Student: A lysine stands out on the target, a bacterial HEPN domain protein, with its positive charge right beside a hydrophobic patch. How does the 94-residue minibinder meet this surface?

Target: MQNNKEIVLEWIKRADNDELNIVSILKHKDGEPSLTCFLSQQMAEKYLKALLIFYENNYPRIHSLIKLLTLISKYSPDILKEIEEEIILIEPYYIETRYSEDILAESFSWEMAEKAYESAKRIKNLVLEKLK

Starting binder: NILLRLAIKLVRYHFKDDKELLDEILDVIEGAADGHDHDYRPVMKKIWKKANKSQQKLIDIIIDLLEDYEEEEEEEEEEEDDDDDDDDEEERRR

Predicted complex (target, then binder):
């Protein structure tokens, strides 16, 4: 039975959709850098969830990349040194309901947005390598 | 512990330009790791009140990580009746 494989692929598809939006915003720079940062965190979160589901048949309702990384490290300890810096950088970009207005008012730069996307891409590439 | 190590890195990276808050938060994390400090939440609330909105979000993330660390340590503290004469089973504050 390949039920978790289908779920893994669904999460990857959702993450790839986030990437398409990120690339469009960065190419034209006619959106919000803060939205790009948020989407980068979402892309990374979905890739890490796909990897966690691949290792075990259960995925918790977790938004923290640090918590996801910690759980995954039980199966792939080398992941810590490979992407922990990327996760540290984008961890705070998750938007909770209680912070949504304050975060949108914060000043984000396009440099921050580009770094966030590069971090999410490194996480994506590592996850895809582990899934092979 | 991986959660505490990553929490420290999160603090060092995102509070690097606010040394006073950085040092105070690192002291809280170190106290929680030693298990000698009791309740870090009142201390973190005082720090939180000095922080701006962006920093407050980061502090909330750190508190959540510390709570997960505590949950990982709690299972050893539930022994009571049969442990009166068993020194090896005595737990300390996390």
């Amino acid at each position: 039975m390949q039920n978790n494989k289908e779920i893994v692929l669904e999460w990857i598809k959702r993450a790839d959709n986030d990437e398409l939006n990120i690339v469009s915003i960065l190419k034209h720079k006619d959106g919000e850098p803060s939205l790009t940062c948020f989407l980068s965190q979402q892309m990374a979160e979905k890739y890490l969830k796909a990897l966690l589901i691949f290792y075990e048949n259960n995925y918790p309702r977790i938004h923290s990349l640090i918590k996801l990384l910690t759980l995954i490290s039980k199966y792939s300890p080398d992941i810590l040194k490979e992407i922990e810096e990327e996760i540290i950088l984008i961890e705070p970009y998750y938007i909770e309901t209680r912070y949504s207005e304050d975060i949108l008012a914060e000043s984000f730069s396009w440099e921050m947005a580009e770094k966030a996307y590069e971090s999410a891409k490194r996480i994506k590439n590592l996850v895809l390598e582990k899934l092979k | 512990n991986i959660l505490l190590r990553l929490a420290i890195k999160l603090v060092r990276y995102h509070f690097k330009d606010d040394k006073e808050l950085l040092d105070e938060i690192l002291d809280v994390i170190e106290g929680a790791a030693d298990g000698h400090d009791h309740d870090y939440r009142p201390v973190m609330k005082k720090i939180w009140k000095k922080a701006n909105k962006s920093q407050q979000k980061l502090i909330d993330i750190i508190i959540d990580l510390l709570e997960d660390y505590e949950e990982e340590e709690e299972e050893e503290e539930e022994e009571e009746d049969d442990d009166d004469d068993d020194d090896d089973e005595e737990e300390r504050r996390r």

Tutor: That lysine, target K67, forms salt bridges with D64 and D68 on the binder's fourth helix. The binder's first helix lies across target I66, I88 and their neighbors. Nothing here comes from an experiment: structures and effects on binding are all model predictions.

Student: The starting binder is the current lead, then. What happens with D64M, which replaces one of the partners of target K67?

Tutor: Predicted affinity decreases sharply. The model cannot place this variant reliably, perhaps because methionine offers the lysine no countercharge.

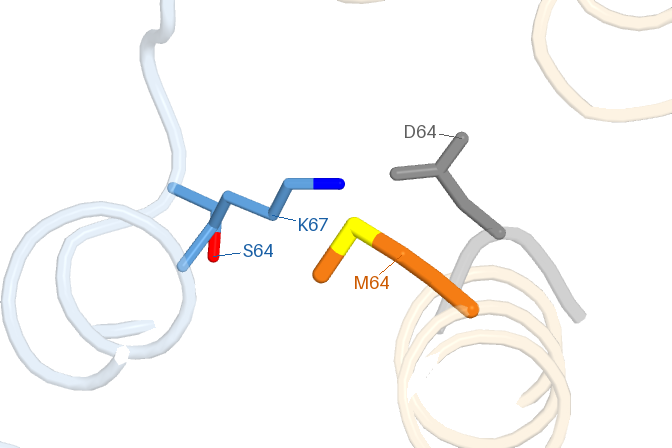
Binder mutation D64M near target S64 and K67, with the old side chain gray, the new one orange and target residues blue. These views use one predicted model apiece and draw its polar contacts as dashes; the text follows the consensus of the predictions, so the two can differ.

Student: Binder L3, in the first helix, rests against target T70. What about L3A?

Tutor: That is expected to reduce affinity. Alanine only grazes target I66 and T70, so it probably covers too little surface. A hydrogen bond from binder S54 to target E106 also disappears.

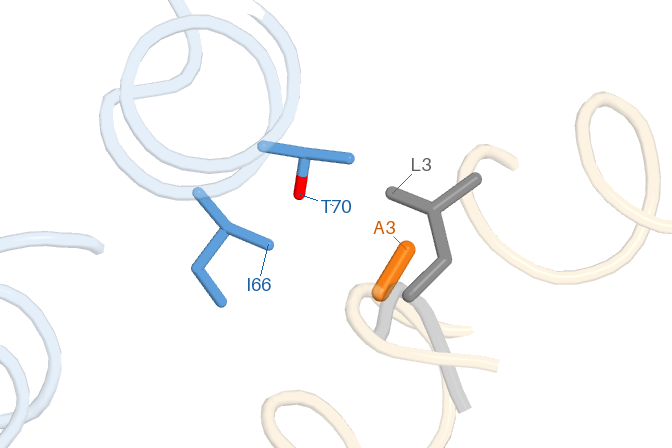
Binder mutation L3A beside target I66 and T70.

Student: And D64L, with leucine in place of the aspartate that pairs with target K67?

Tutor: It is a far poorer predicted binder, with no dependable placement. Losing the charge is again the likely cause. The starting binder remains the current lead.

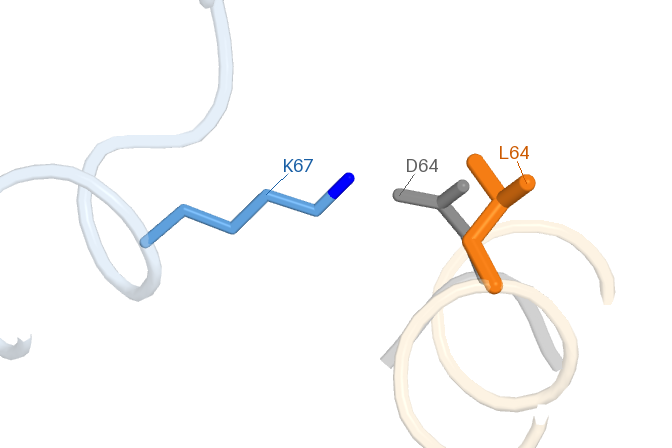
The D64L variant overlaid on the earlier pose, near target K67.

Student: Binder L10, in the first helix, contacts target I66, I88 and E91. How does L10F fare?

Tutor: Predicted affinity increases, and this becomes the current lead. Phenylalanine keeps those contacts and reaches target P92, suggesting that the ring fills the patch more fully. Binder I61 also gains target I95. The improvement comes although binder R5 loses its salt bridge to target E84, and binder S54 and K57 lose hydrogen bonds to target E106 and the Y94 backbone, respectively.

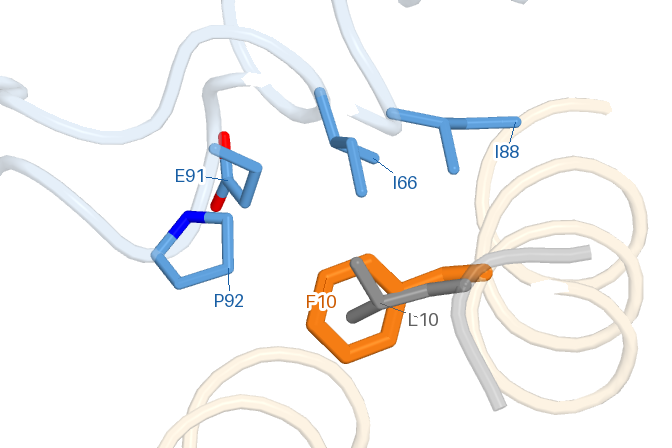
Binder mutation L10F among target I66, I88, E91 and P92.

Student: R92E reverses a charge in the binder's fifth helix, where the arginine has no lasting target contact. What follows?

Tutor: It is predicted to be neutral. Glutamate finds no steady partner either, which probably explains why. Neutral variants are not carried forward.

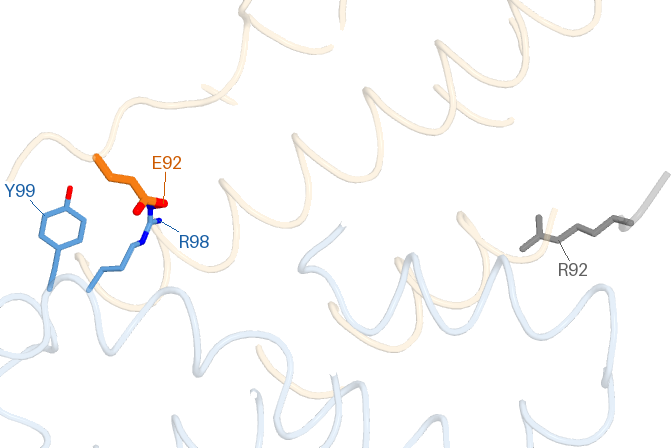
Binder mutation R92E with target R98 and Y99, the old binder overlaid on the new pose.

Student: Binder E89, in the same helix, also lacks a steady contact. What does E89D do?

Tutor: Predicted affinity stays about level. The shorter acid remains unengaged, though elsewhere binder K57 picks up a contact with target D102.

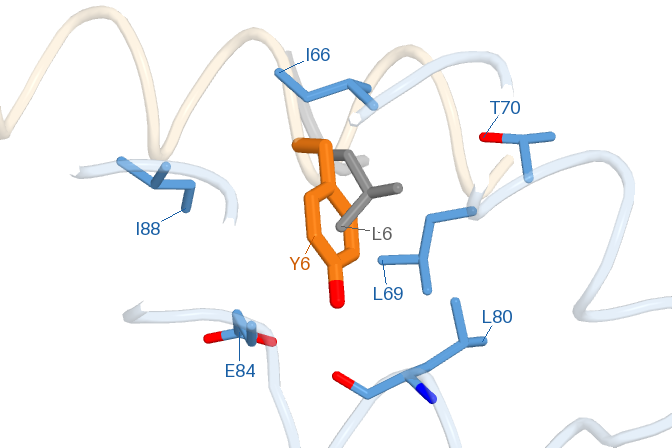
Binder mutation L6Y among target I66, L69, T70, L80, E84 and I88.



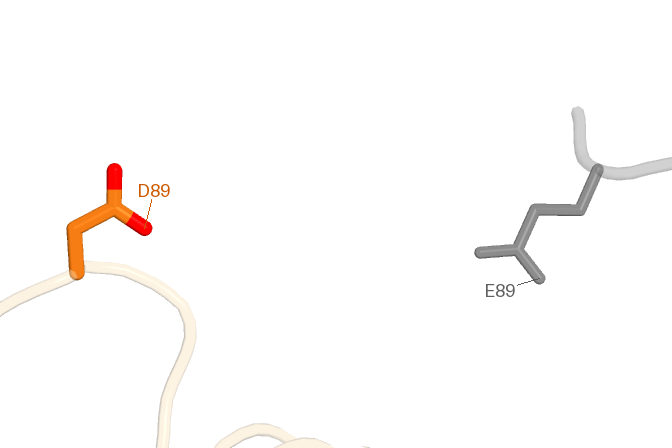
Binder mutation E89D, with the old binder overlaid on the new pose and no target residue near enough to draw.

Student: Between R92E and E89D comes L6Y, made on the same current lead. The binder's first-helix leucine touches target I66, L69 and E84. What does tyrosine do there?

Tutor: It is predicted to be deleterious. Tyrosine keeps those neighbors and adds target L80, including a hydrogen bond to its backbone, but binder F10 loses target I88. The larger ring may disturb the packing next door.

Student: Binder K57, in the fourth helix, lies against target I95 and Y99. What about K57R?

Tutor: Little change in affinity is expected. Arginine keeps target I95 and loses Y99, suggesting that the latter contact is dispensable.

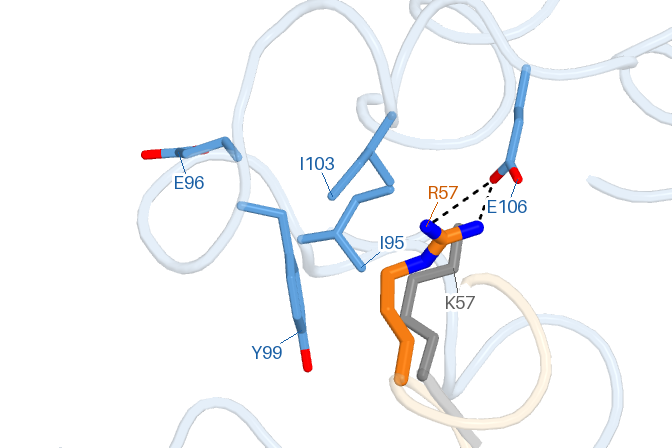
Binder mutation K57R near target I95, E96, Y99, I103 and E106.

Student: In the current lead, D60 on that helix has no stable target partner. How does D60N compare?

Tutor: It is about as likely to bind, by the model. The binder shifts on the target, but asparagine makes no lasting contact, so this charge seems to matter little.

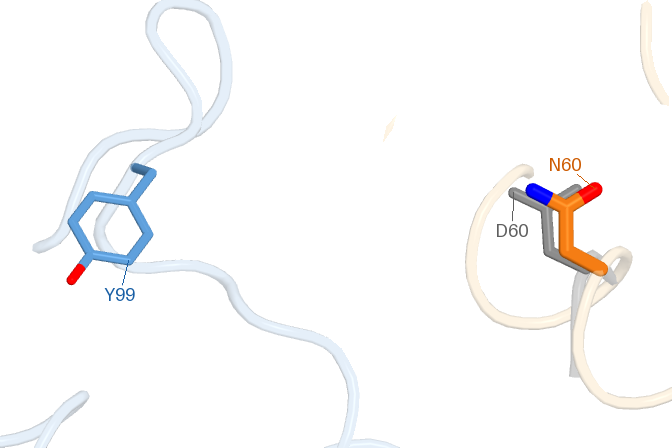
Binder mutation D60N near target Y99.

Student: N52T+S54T+E89A+E90F changes a loop residue, one in the fourth helix and two in the fifth, none in steady contact with the target. What is the result?

Tutor: The combination is predicted to be neutral. The binder settles differently, and its T54 just brushes target I103, while the other three stay unengaged.

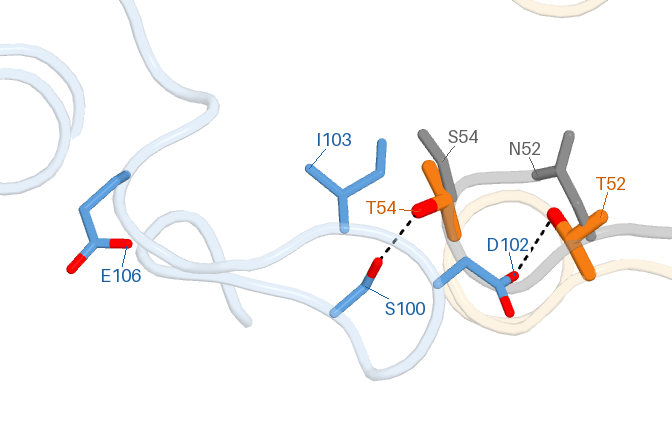
Binder mutations N52T+S54T near target S100, D102, I103 and E106.

Student: What about L6H+F10E+E89P+E90D? Binder L6 touches target I66, L69 and E84, and binder F10 touches target I66, I88, E91 and P92. The other two have no regular partners.

Tutor: Predicted affinity decreases greatly, and no reliable bound arrangement emerges. Placing an acid against a hydrophobic patch and target E91 is plausibly costly, but histidine is also more polar than leucine, and proline can break a helix. The blame cannot be divided.

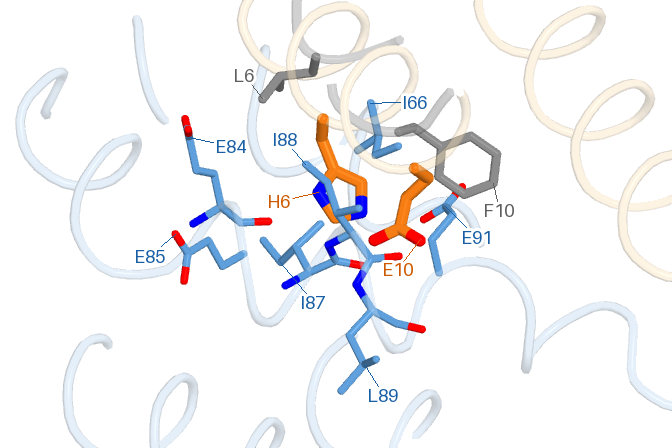
Binder mutations L6H+F10E overlaid on the earlier pose, near target residues including I66, E84, I88 and E91.

Student: And K57L+D64A+D68N+E90D? Binder K57 contacts target I95 and Y99, both aspartates pair with target K67, and binder E90 is unengaged.

Tutor: This variant is much less likely to bind, by the model. Leucine preserves the contacts at position 57, but both salt bridges vanish. Binder N68 still touches target K67, while binder A64 and L65 do not. Lost charge pairing is the likeliest explanation, though the mutations are not separated.

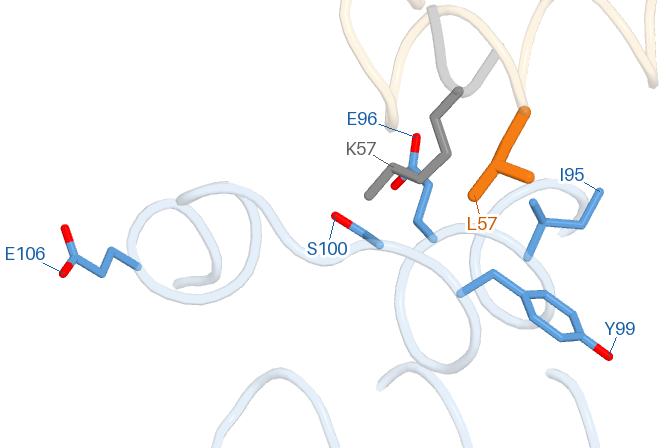
Binder mutation K57L near target I95, E96, Y99, S100 and E106.

Student: Consider F10L+I61V+L65V+E90G. Binder F10 sits in its patch and E90 has no partner. In the fourth helix, I61 meets target E91, P92 and I95, and binder L65 meets target I66 and K67.

Tutor: Together they are expected to reduce affinity severely. Binder L10 no longer reaches target P92, and the valines at 61 and 65 only skim target E91 and I66, respectively. Binder D64 loses its salt bridge too. Shrinking several central side chains at once probably loosens the interface.

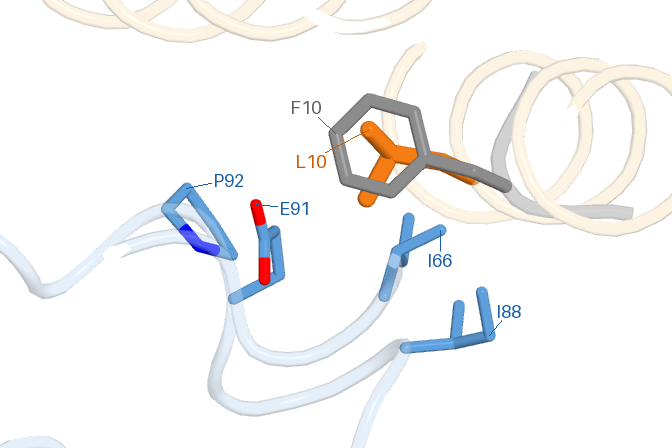
Binder mutation F10L among target I66, I88, E91 and P92.

Student: What of I2T+K9S+K57I+E90K? In the first helix, I2 touches target T70 and L80, while binder K9 lies against target I88 and forms a salt bridge with target E84. Binder K57 touches target I95 and Y99, and binder E90 has no partner.

Tutor: This is a better predicted binder and becomes the current lead, with L10F retained. Binder T2 keeps the same neighbors, S9 hydrogen-bonds to target E84, and binder R5 regains its salt bridge to that glutamate. Binder I57 contacts target I95, while binder K90 stays unengaged. Serine may leave room for the arginine, and isoleucine may suit its nonpolar neighbor, but no single mutation can take the credit.

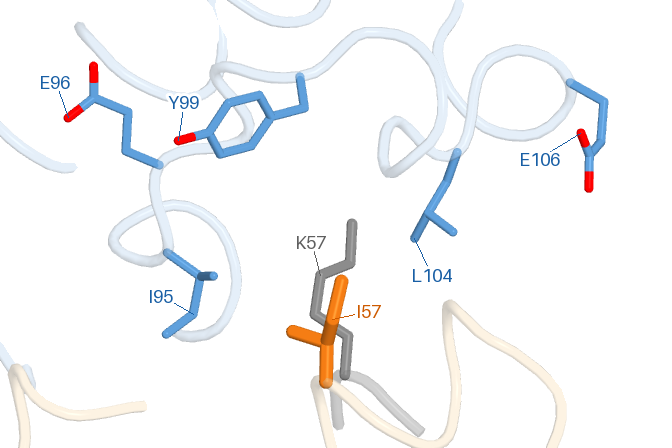
Binder mutation K57I near target I95, E96, Y99, L104 and E106.

Student: Binder D64 still pairs with target K67. What does D64M do in this background?

Tutor: Predicted affinity decreases. Methionine makes only glancing contact with target Y94 and I95, and binder L65 loses target K67. Such light contact apparently cannot replace the salt bridge.

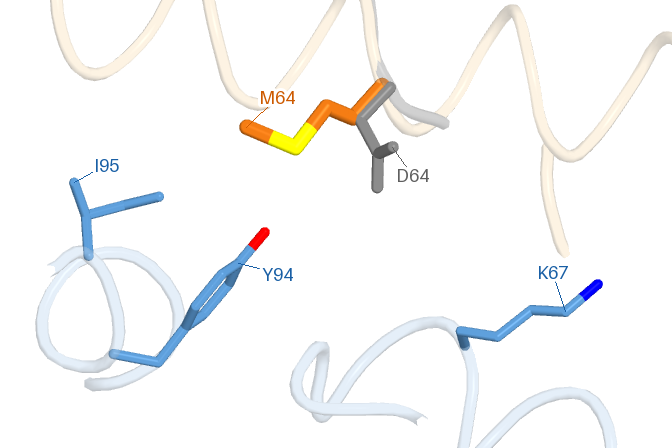
Binder mutation D64M near target K67, Y94 and I95.

Student: And E89L, at a fifth-helix position that still has no steady contact?

Tutor: Predicted affinity is essentially unchanged, presumably because leucine finds nothing to hold either.

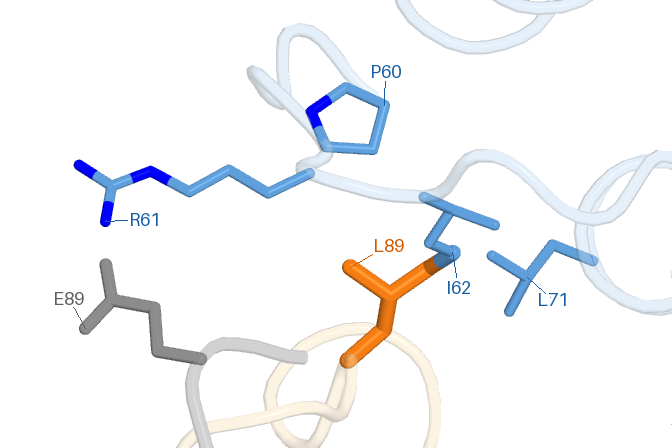
Binder mutation E89L with target P60, R61, I62 and L71, the old binder overlaid on the new pose.

Student: Binder L58, in the fourth helix, rests on target P92. How does L58A fare?

Tutor: It is predicted to be neutral, although alanine gives up that contact. Perhaps binder F10, H14 and I61 already cover the proline well enough.

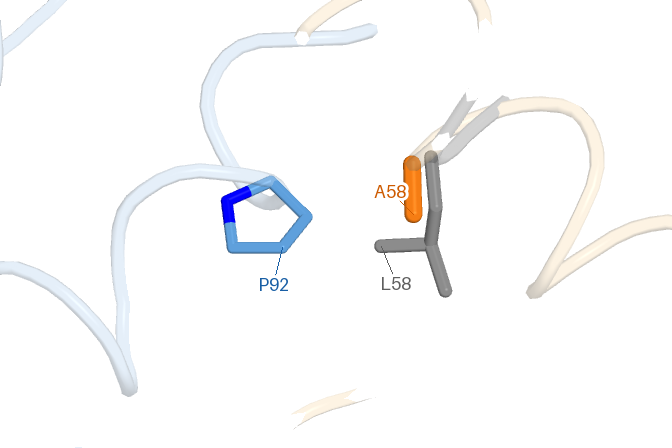
Binder mutation L58A beside target P92.

Student: Binder I57 touches target I95. What about I57V?

Tutor: It is a comparable predicted binder. Valine still reaches target I95, so the extra carbon seems unnecessary. The current lead stays.

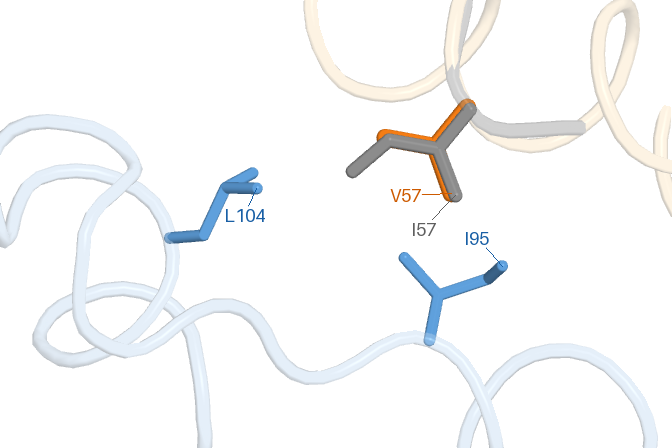
Binder mutation I57V near target I95 and L104.

Student: Which design comes out best overall?

Tutor: The one carrying I2T+K9S+L10F+K57I+E90K. It is a better predicted binder than the start, and its interface is modelled with confidence.

Final binder: NTLLRLAISFVRYHFKDDKELLDEILDVIEGAADGHDHDYRPVMKKIWKKANKSQQILIDIIIDLLEDYEEEEEEEEEEEDDDDDDDDEKERRR

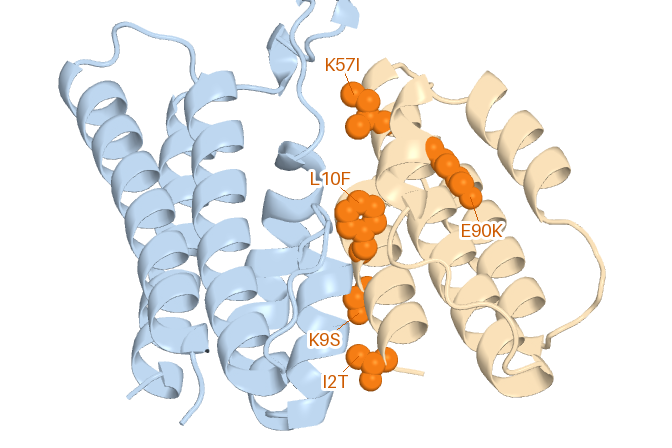
The whole final complex, with the target pale blue, the binder pale orange and side chains that differ from the start as orange spheres.

Student: So what does this target want from a binder?

Tutor: The predictions favor a well-filled hydrophobic center flanked by charge pairs. At binder position 10, they prefer phenylalanine to leucine against target I66, I88, E91 and P92. They favor leucine over alanine at 3 and over tyrosine at 6. Keeping binder I61 and L65 also looks useful, though that evidence comes from combined mutations.

On one flank, they favor aspartate at binder 64 facing target K67, probably supported by binder D68. On the other, the best design meets target E84 with binder R5 and S9. Binder position 57 accepts several side chains that reach target I95, while binder positions 58, 60, 89 and 92 tolerate the single mutations tried. For predicted affinity, avoid a nonpolar residue at binder 64, and be wary of making the central side chains polar or shrinking them together.